The antitoxin component of a toxin-antitoxin system, a ribbon-helix-helix domain protein, presents an antibody with a crowded mixture of chemistries. At the site considered here, the acidic residues E21, D22, D25 and E34 lie close to the basic K26, R32 and R52, while F23, L24, L29 and L54 offer oily surface among them. A binder must pair charges without burying one unpaired, and must cover the nonpolar patches without pushing its own loops out of place.

The binder is an antibody Fv, with residues numbered sequentially along each chain. In the starting design, CDR-H1 lay along E21 to L24, CDR-H2 reached R52 and L54, and CDR-H3 approached R32 and E34. L100 of VL covered L24 and L29. At each step, swaps were made on the best design so far, the incumbent. Structures and outcomes alike were computed: every effect is a model's judgment of a predicted interface, and none has been tested at the bench.

Target sequence: MEKKIKTGEKEVKMVSIKVTEDFLDKFDLSVRYEAGTVLEFDEERAQDVVGRGLAEYAEPELPQG
Starting design: VH: QVQLVQSGAEVKKPGSSVKVSCKASGGSIRGLPVSWVRQAPGQGLEWMGWIVAIYDMANYAQKFQGRVIITADESSNTAYMELNSLKSEDTAVYYCAKQFGRSSSSDDDDSNESGLIWGQGTMVTVSS VL: DIVLTQTPLSLPVSLGDQASISCRSSQSLLDSYGNNNLHWYLQKPGQSPKLLIYKASNRASGVPDRFSGSGSGTDFTLKISRVEAEDLGVYFCSQISSNLTVTFGAGTKLELK

Computed backbone of the complex, before any changes:
């Protein structure tokens, strides 16, 4: 398994996810993420919540001004 | 709509343990807290602790620290509360209560109902 | 820790009376979104608590309009404009803190004179 291929291919720290089920932030339990919302998480956190089935990867929803 | 169904009533002797189950349907126990709350006969509501199932993270009221264990099984969508070293003053109805709804404002206030959804309660009687 | 103080603890009424129940919080329950995170539950005899009012002033689904909630910050009030027999029971105010601890008032028993 070549780990360097995955880490060297992307340098993106922020990725878009779409929340599929309400959940609390792991590090700040006062923060709630709600189903249907598109959010920006760093790559590590995005992988965690997607792997748990709480979210799925999504295209960025950025305003075009 | 989430529904919480608890296990049946129990009669226990002092010094024993009880484990009450709380199965959710119509929604998940995974991402938001499930609390356990008890009510002794004729008394008010007493919060015992919560669990956030996806993190296997539980916290307990100081009064119950060391005697209560709150767990969850995501695959069966069920939360559990175990109370050890039972005494007669532990006689109460035990409720699970799941946090639901949004704590913040949203686009549509008609869907923003929030608070706790309660199970039907489990009577635990501790007597010799 | 947040403390909720309800008054009165017992409220004897006749059917058709107006009833008023107070809940005071040791800390402000107003969040940064402008929501007062104070909820009211009714527990009828032999039943589990049922949500009546959420975020201080919003009626839960199916709750009659004779129930109204008001207040902000630390002082909250539940009013019943005309008490009916099905309104009898114990009313609890409640909040969930940022560390997820749930706090309840001691309850107000609404009962016939």

## Step 1: VH R30K + L32Y + I54R

The swaps R30K and L32Y in CDR-H1, with I54R in CDR-H2, were together predicted to weaken binding greatly, and the starting design remained the incumbent. R30 had formed a salt bridge with the target's E21, L32 had covered D22, F23, L24 and R32, and I54 had touched L54 while its backbone bonded to R52. The model found no trustworthy placement for the triple variant, so there are no new contacts to compare. One likely problem was I54R, which put a charged side chain where a nonpolar one had covered L54.

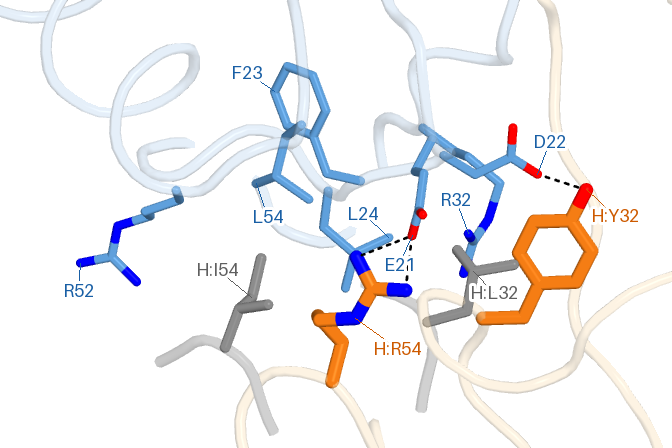
VH L32Y and I54R, with the old side chains in gray, the new ones in orange, and target residues E21, D22, F23, L24, R32, R52 and L54 in blue. Each close-up shows one of several predicted models, with close polar atoms joined by dashes; only those that persist from model to model count as bonds in the text.

## Step 2: VH R30S + VL S98P

R30S in CDR-H1 and S98P in CDR-L3 left predicted binding about where it was, and the incumbent stayed. Serine gave up arginine's salt bridge with E21 and its hydrogen bond to the backbone of R52, resting against L54 instead. VL position 98 had only marginal contact with the target before and after. Nearby, S28 exchanged a side-chain hydrogen bond to E21 for a backbone one, and Y55 moved from R52 toward L29 as W50 lost its contact there. These small exchanges may have offset the lost charge pair.

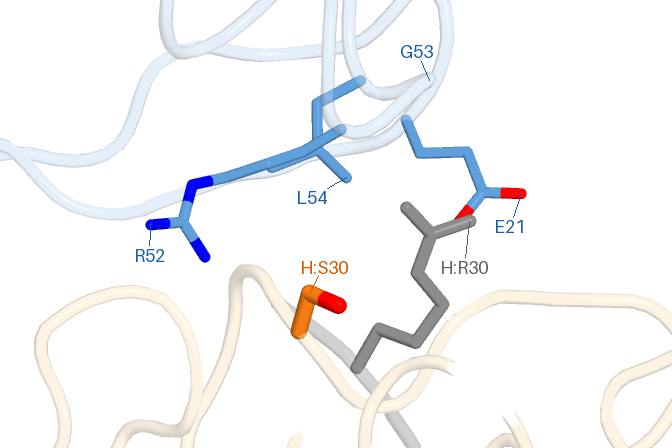
VH R30S beside target residues E21, R52, G53 and L54.

## Step 3: VH G31L + R102K

G31L in CDR-H1 and R102K in CDR-H3 were favored by the calculation, and the pair became the new incumbent. G31 had made a backbone-to-backbone hydrogen bond with L24; L31 lost it but covered E21 and L54. R102 had paired with E34, whereas K102 formed its salt bridge with D22. There were losses too, including R30's salt bridge with E21. Lysine kept a positive charge among acidic residues, which probably suited the site, but the two swaps' shares cannot be separated.

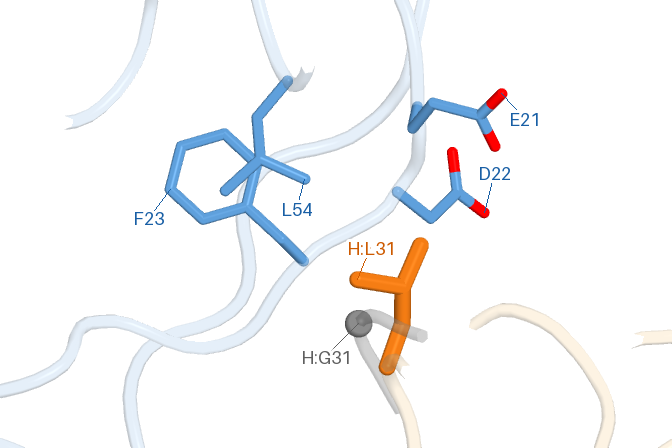
VH G31L beside target residues E21, D22, F23 and L54.

## Step 4: VH L31G + I54V + F100I

L31G, which restored the original glycine, was joined by I54V in CDR-H2 and F100I in CDR-H3. The trio was predicted to strengthen binding and was carried forward. G31 recovered its backbone hydrogen bond with L24, and R30 regained its salt bridge with E21, perhaps because leucine's bulk was gone. V54 kept the contacts of isoleucine: a backbone hydrogen bond to R52 and packing against R52 and L54. At position 100, phenylalanine had made no steady contact; the backbone of I100 now bonded to R32, a role G101 gave up. No single swap can claim the gain.

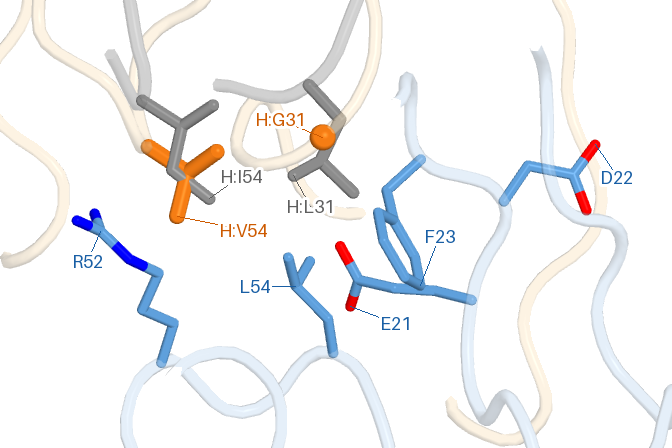
VH L31G and I54V beside target residues E21, D22, F23, R52 and L54.

## Step 5: VH V54D + Y55D

With V54D and Y55D, two neighboring CDR-H2 residues became acidic. The calculation strongly disfavored the pair, and the incumbent stood. V54 had lain against R52 and L54, while Y55 had used its side chain to bond to the backbone of L24 and had covered D25 and K26. With both aspartates in place, the model gave no reliable pose. Replacing nonpolar and aromatic surface with two small, charged side chains probably cost more than any attraction to R52 or K26 could return.

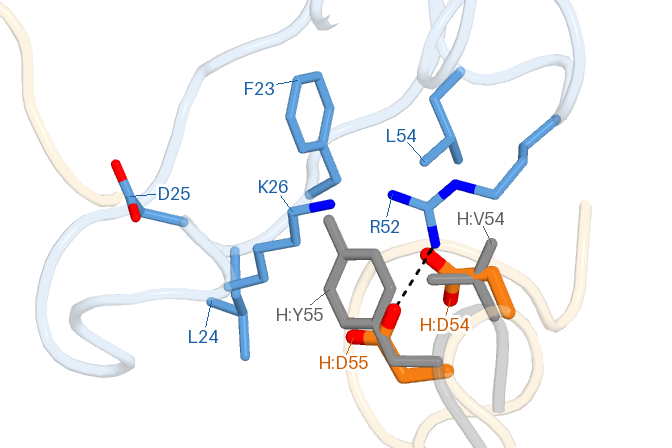
VH V54D and Y55D beside target residues F23, L24, D25, K26, R52 and L54.

## Step 6: VH S28G + K102N

S28G in CDR-H1 and K102N in CDR-H3 were predicted to weaken binding, so neither was kept. Glycine has no side chain to replace the hydrogen bond S28 had made to E21. K102 had bonded to D22 through its backbone; N102 instead touched R32 and bonded to E34. Elsewhere in CDR-H3, Q99 lost its hydrogen bond to R32 and S104 lost its bonds to T20. The lost polar contacts plausibly outweighed the new ones, though the two swaps were not tested apart.

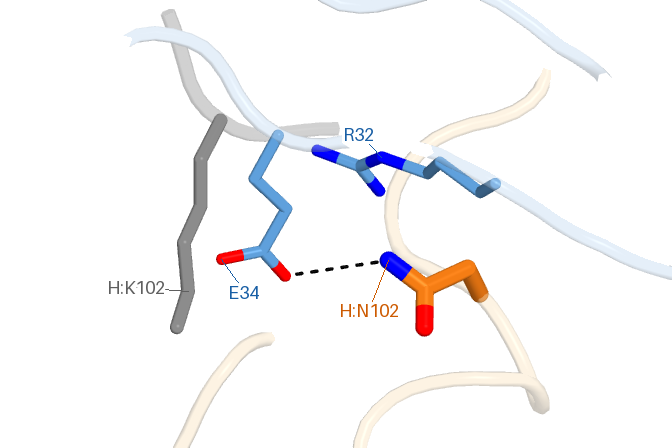
VH K102N beside target residues R32 and E34, with the old binder laid onto the new pose.

## Step 7: VH W50F + VL L100K

W50F in CDR-H2 and L100K in CDR-L3 produced no clear change in predicted binding, and the incumbent was retained. Both positions flank L29. F50 still packed against it, as tryptophan had, and K100 still covered L24 and L29, as leucine had. The one recorded loss was Q99's hydrogen bond to R32. Phenylalanine remains aromatic, and lysine has a long hydrocarbon portion, which may be why both could still cover this oily patch.

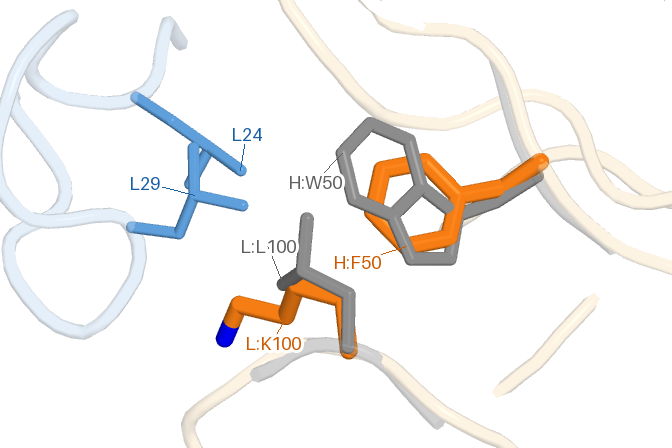
VH W50F and VL L100K beside target residues L24 and L29.

## Step 8: VH S28R + Y55L + I100E

S28R, Y55L and I100E, one swap in each heavy-chain CDR, were together predicted to weaken binding greatly; the incumbent was unchanged. R28 lay against E21 without a recorded salt bridge. L55 kept contact with K26 but lost D25 and the side-chain hydrogen bond to the backbone of L24, a bond leucine's hydrocarbon side chain cannot make. E100 preserved the backbone bond to R32. V54 lost its own bond to R52, and M57 came away from L29. The lost tyrosine hydroxyl is a plausible contributor, not an isolated cause.

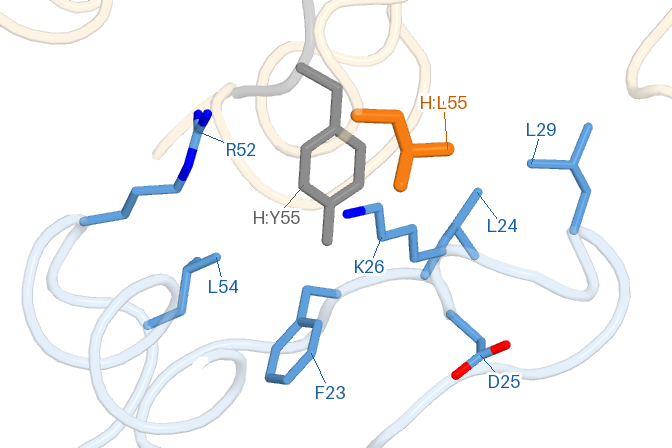
VH Y55L beside target residues F23, L24, D25, K26, L29, R52 and L54.

## Step 9: VH S28N + G31L

S28N and G31L, both in CDR-H1, were disfavored by the calculation, and the incumbent held. N28 made no steady contact in place of serine's hydrogen bond to E21. L31 again covered E21 and L54 at the price of glycine's backbone bond to L24. R30, meanwhile, lost its salt bridge with E21 and its packing against E21 and L54. Leucine's bulk probably crowded R30 out of the space they now shared.

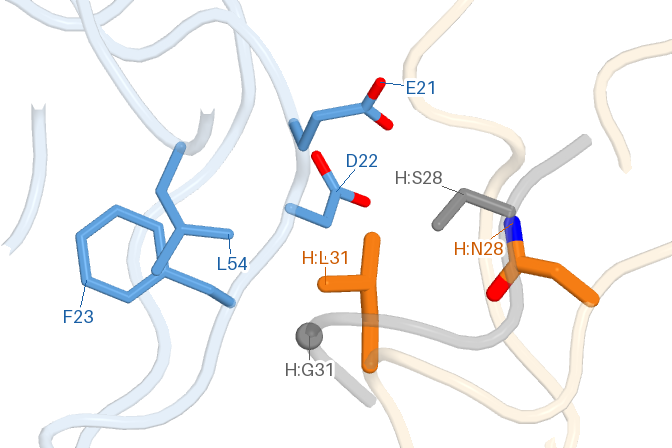
VH S28N and G31L beside target residues E21, D22, F23 and L54.

## Step 10: VH G31V + L32F

The CDR-H1 neighbors G31V and L32F were predicted to weaken binding and were not carried forward. V31 touched E21 and D22 but lost the backbone bond to L24. F32 had no steady contact, where L32 had covered D22, F23, L24 and R32. The whole pose shifted, and R30 and Q99 lost contacts as well. Losing leucine's nonpolar coverage was probably part of the cost.

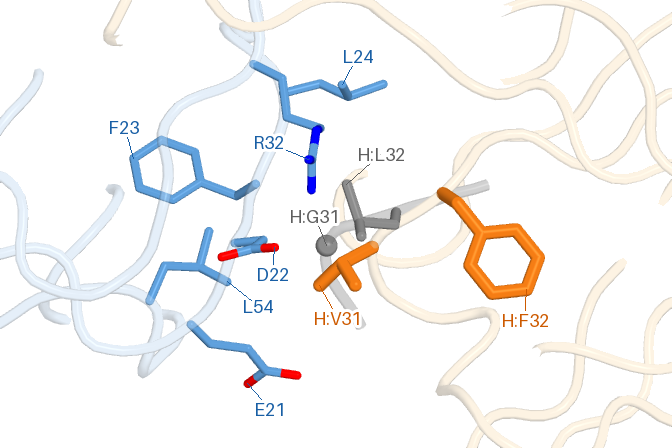
VH G31V and L32F beside target residues E21, D22, F23, L24, R32 and L54.

## Step 11: VH R30S + S103R

R30S in CDR-H1 and S103R in CDR-H3 were predicted to strengthen binding, and the pair became the incumbent. R30 had paired with E21 and packed against E21, G53 and L54; S30 retained only L54. R103, replacing a serine with marginal contact, took over the salt bridge with E21. S28 now bonded to E21 through its backbone rather than its side chain. In effect, the positive charge facing E21 moved from one loop to another, which may suit the site better, although S103R was not tested alone.

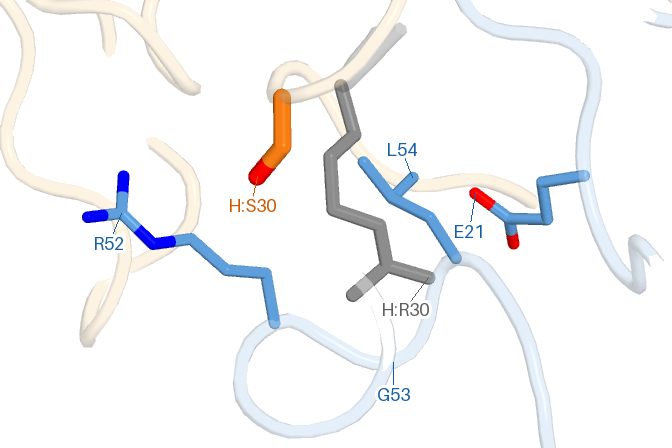
VH R30S beside target residues E21, R52, G53 and L54.

## Step 12: VH S30V + L32R

S30V and L32R, again in CDR-H1, were strongly disfavored by the calculation, leaving the incumbent in place. S30 had rested on L54, and L32 had covered D22, F23, L24 and R32. The model offered no dependable pose for the double variant. A charged arginine is a poor replacement for leucine beside F23 and L24, which is a likely reason, though the effect of S30V remains unknown.

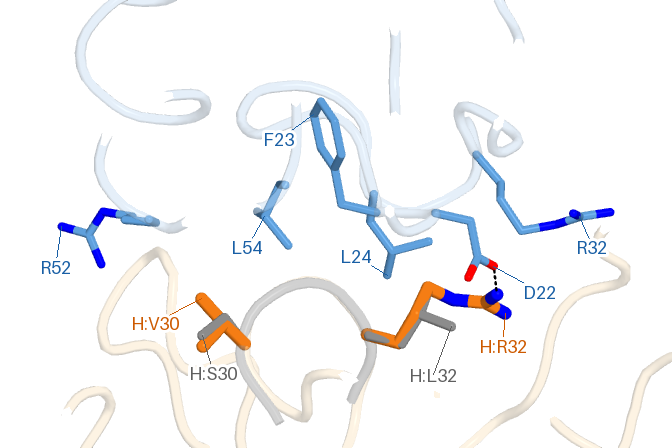
VH S30V and L32R beside target residues D22, F23, L24, R32, R52 and L54.

## Step 13: VH G31R + Y55F + G101M

G31R, Y55F and G101M, spread over the three heavy-chain CDRs, were predicted to weaken binding greatly, and the incumbent survived. R31 gained a salt bridge with E21 and a side-chain bond to the backbone of D22, while M101 packed against L24 and R32. Yet F55, lacking tyrosine's hydroxyl, lost the bond to the backbone of L24 and moved toward R52 and L54. The pose shifted, costing S28 its bond to E21 and S30 its contact with L54. New contacts probably did not repay this disruption.

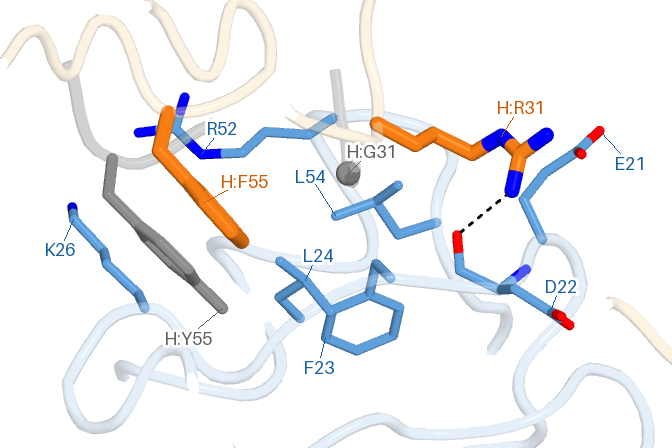
VH G31R and Y55F beside target residues E21, D22, F23, L24, K26, R52 and L54.

## Step 14: VH L32N + I100G

L32N in CDR-H1 and I100G in CDR-H3 were strongly disfavored by the calculation; the incumbent remained. N32 made a side-chain hydrogen bond to the backbone of D22 but lost all of leucine's packing against D22, F23, L24 and R32. G100 kept the backbone bond to R32, while Q99 lost its own. Polar asparagine was probably a weak substitute for leucine on this oily surface, with I100G's share uncertain.

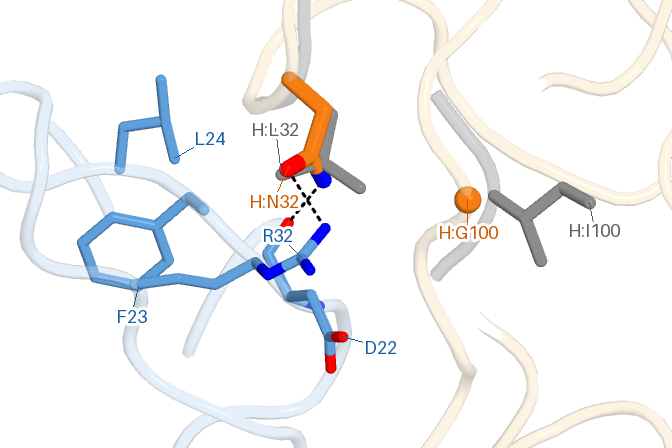
VH L32N and I100G beside target residues D22, F23, L24 and R32.

## Step 15: VH G31L + R103Q

G31L in CDR-H1 and R103Q in CDR-H3 were predicted to weaken binding, so the incumbent was kept. L31 packed against E21 and L54 but lost the backbone bond to L24, and S28, S30 and V54 each lost a contact nearby. Q103 still touched E21, but, being uncharged, could not keep arginine's salt bridge. That loss is a plausible part of the decline.

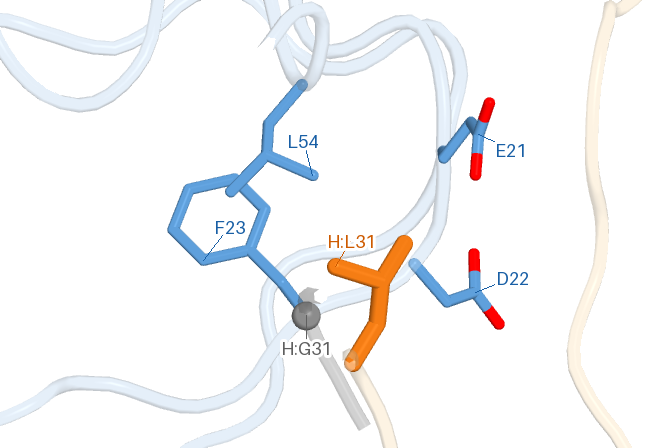
VH G31L beside target residues E21, D22, F23 and L54.

## Step 16: VH L32F + P33A

L32F and P33A, adjacent in CDR-H1, were predicted to weaken binding greatly and were dropped. F32 again made no steady contact, and the small A33 only grazed L24, where proline had packed. The pose shifted; S28, S30 and M57 lost their contacts with E21, L54 and L29. Reduced nonpolar coverage of L24 probably contributed.

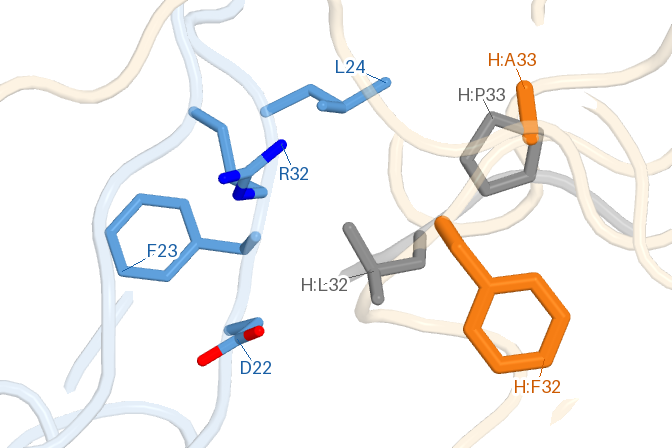
VH L32F and P33A beside target residues D22, F23, L24 and R32.

## Step 17: VH S28L + L32Y

S28L and L32Y in CDR-H1 were strongly disfavored by the calculation, and the incumbent stood. L28 kept the backbone bond to E21 and added packing against E21 and G53. Y32 held every contact leucine had made and gained a hydrogen bond to R32. The recorded losses were the bonds from Q99 and I100 to R32. Tyrosine's polar hydroxyl may have competed for that arginine, but the contacts do not fully explain so large a drop.

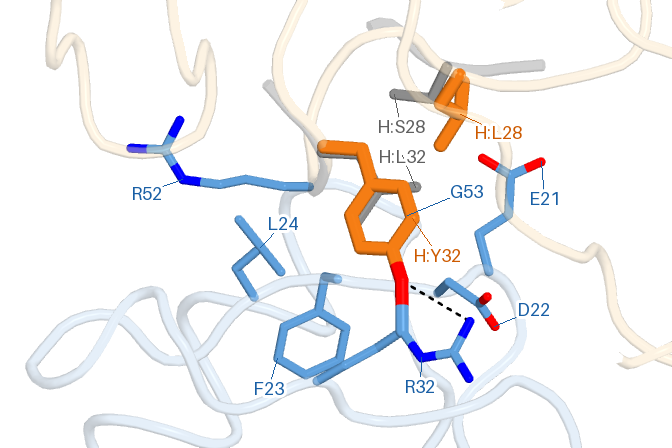
VH S28L and L32Y beside target residues E21, D22, F23, L24, R32, R52 and G53.

## Step 18: VH G31L + G101S + S104P

G31L in CDR-H1, with G101S and S104P in CDR-H3, was predicted to weaken binding greatly, and the incumbent was unchanged. L31 repeated its exchange of the L24 backbone bond for packing on E21 and L54. S101 packed against D22. S104 had bonded to the backbones of V19 and T20; P104 lost both bonds and touched A35 instead. Proline has no hydroxyl to stand in for serine's, a likely contributor among three swaps made together.

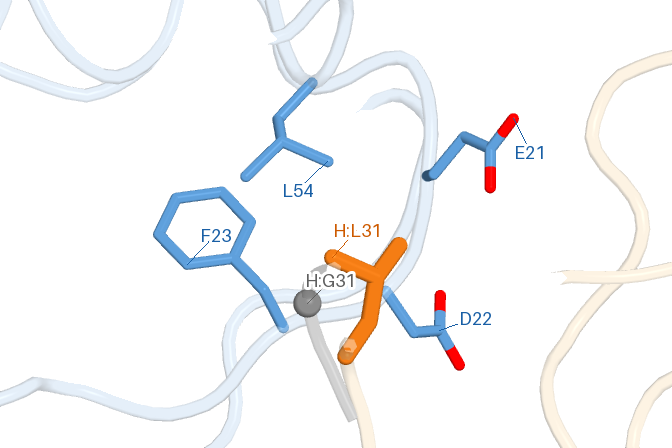
VH G31L beside target residues E21, D22, F23 and L54.

## The best design and what the site wants

The design from Step 11 was the best overall, with predicted binding far stronger than the start's. It differs by five VH swaps: R30S + I54V + F100I + R102K + S103R.

Final design: VH: QVQLVQSGAEVKKPGSSVKVSCKASGGSISGLPVSWVRQAPGQGLEWMGWIVAVYDMANYAQKFQGRVIITADESSNTAYMELNSLKSEDTAVYYCAKQIGKRSSSDDDDSNESGLIWGQGTMVTVSS VL: DIVLTQTPLSLPVSLGDQASISCRSSQSLLDSYGNNNLHWYLQKPGQSPKLLIYKASNRASGVPDRFSGSGSGTDFTLKISRVEAEDLGVYFCSQISSNLTVTFGAGTKLELK

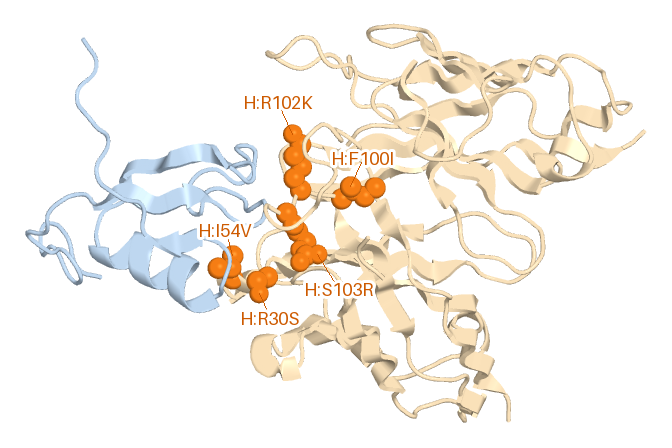
The whole final complex, with the target in pale blue, the binder in pale orange, and the side chains that differ from the start as orange spheres.

The predictions favor a nonpolar core with charges placed around it. In CDR-H1, VH L32 covered F23 and L24, and no design carrying phenylalanine, tyrosine, asparagine or arginine there improved. P33 supported it against L24. Glycine looks best at 31, where its backbone meets L24: leucine appeared in one improved pair, but restoring glycine accompanied a further gain, and later designs with leucine, valine or arginine all fell back. Serine is the safest choice at 28, since none of its replacements came with a gain.

In CDR-H2, position 54 wants a compact nonpolar side chain against R52 and L54; designs with arginine or aspartate there failed. Tyrosine suits 55, where it joins a hydroxyl to an aromatic ring. Aspartate, leucine and phenylalanine all appeared in much weaker designs, though always with other swaps. Around L29, VH W50 and VL L100 seem more forgiving.

CDR-H3 should bring positive charge to the acidic residues: K102 near D22 and E34, and R103 to E21. S104 is worth keeping for its bonds to V19 and T20. Isoleucine at 100 is acceptable, but its side chain's value is unsettled, because the backbone bond to R32 also survived glycine and glutamate.

What to avoid, on these predictions, is charge or added polarity at 32, charge at 54, bulk at 31, and proline at 104. Extra contacts alone are a poor guide, since several designs gained them and still lost ground. Because most swaps were made in company, these preferences are best read as leads for single-swap tests.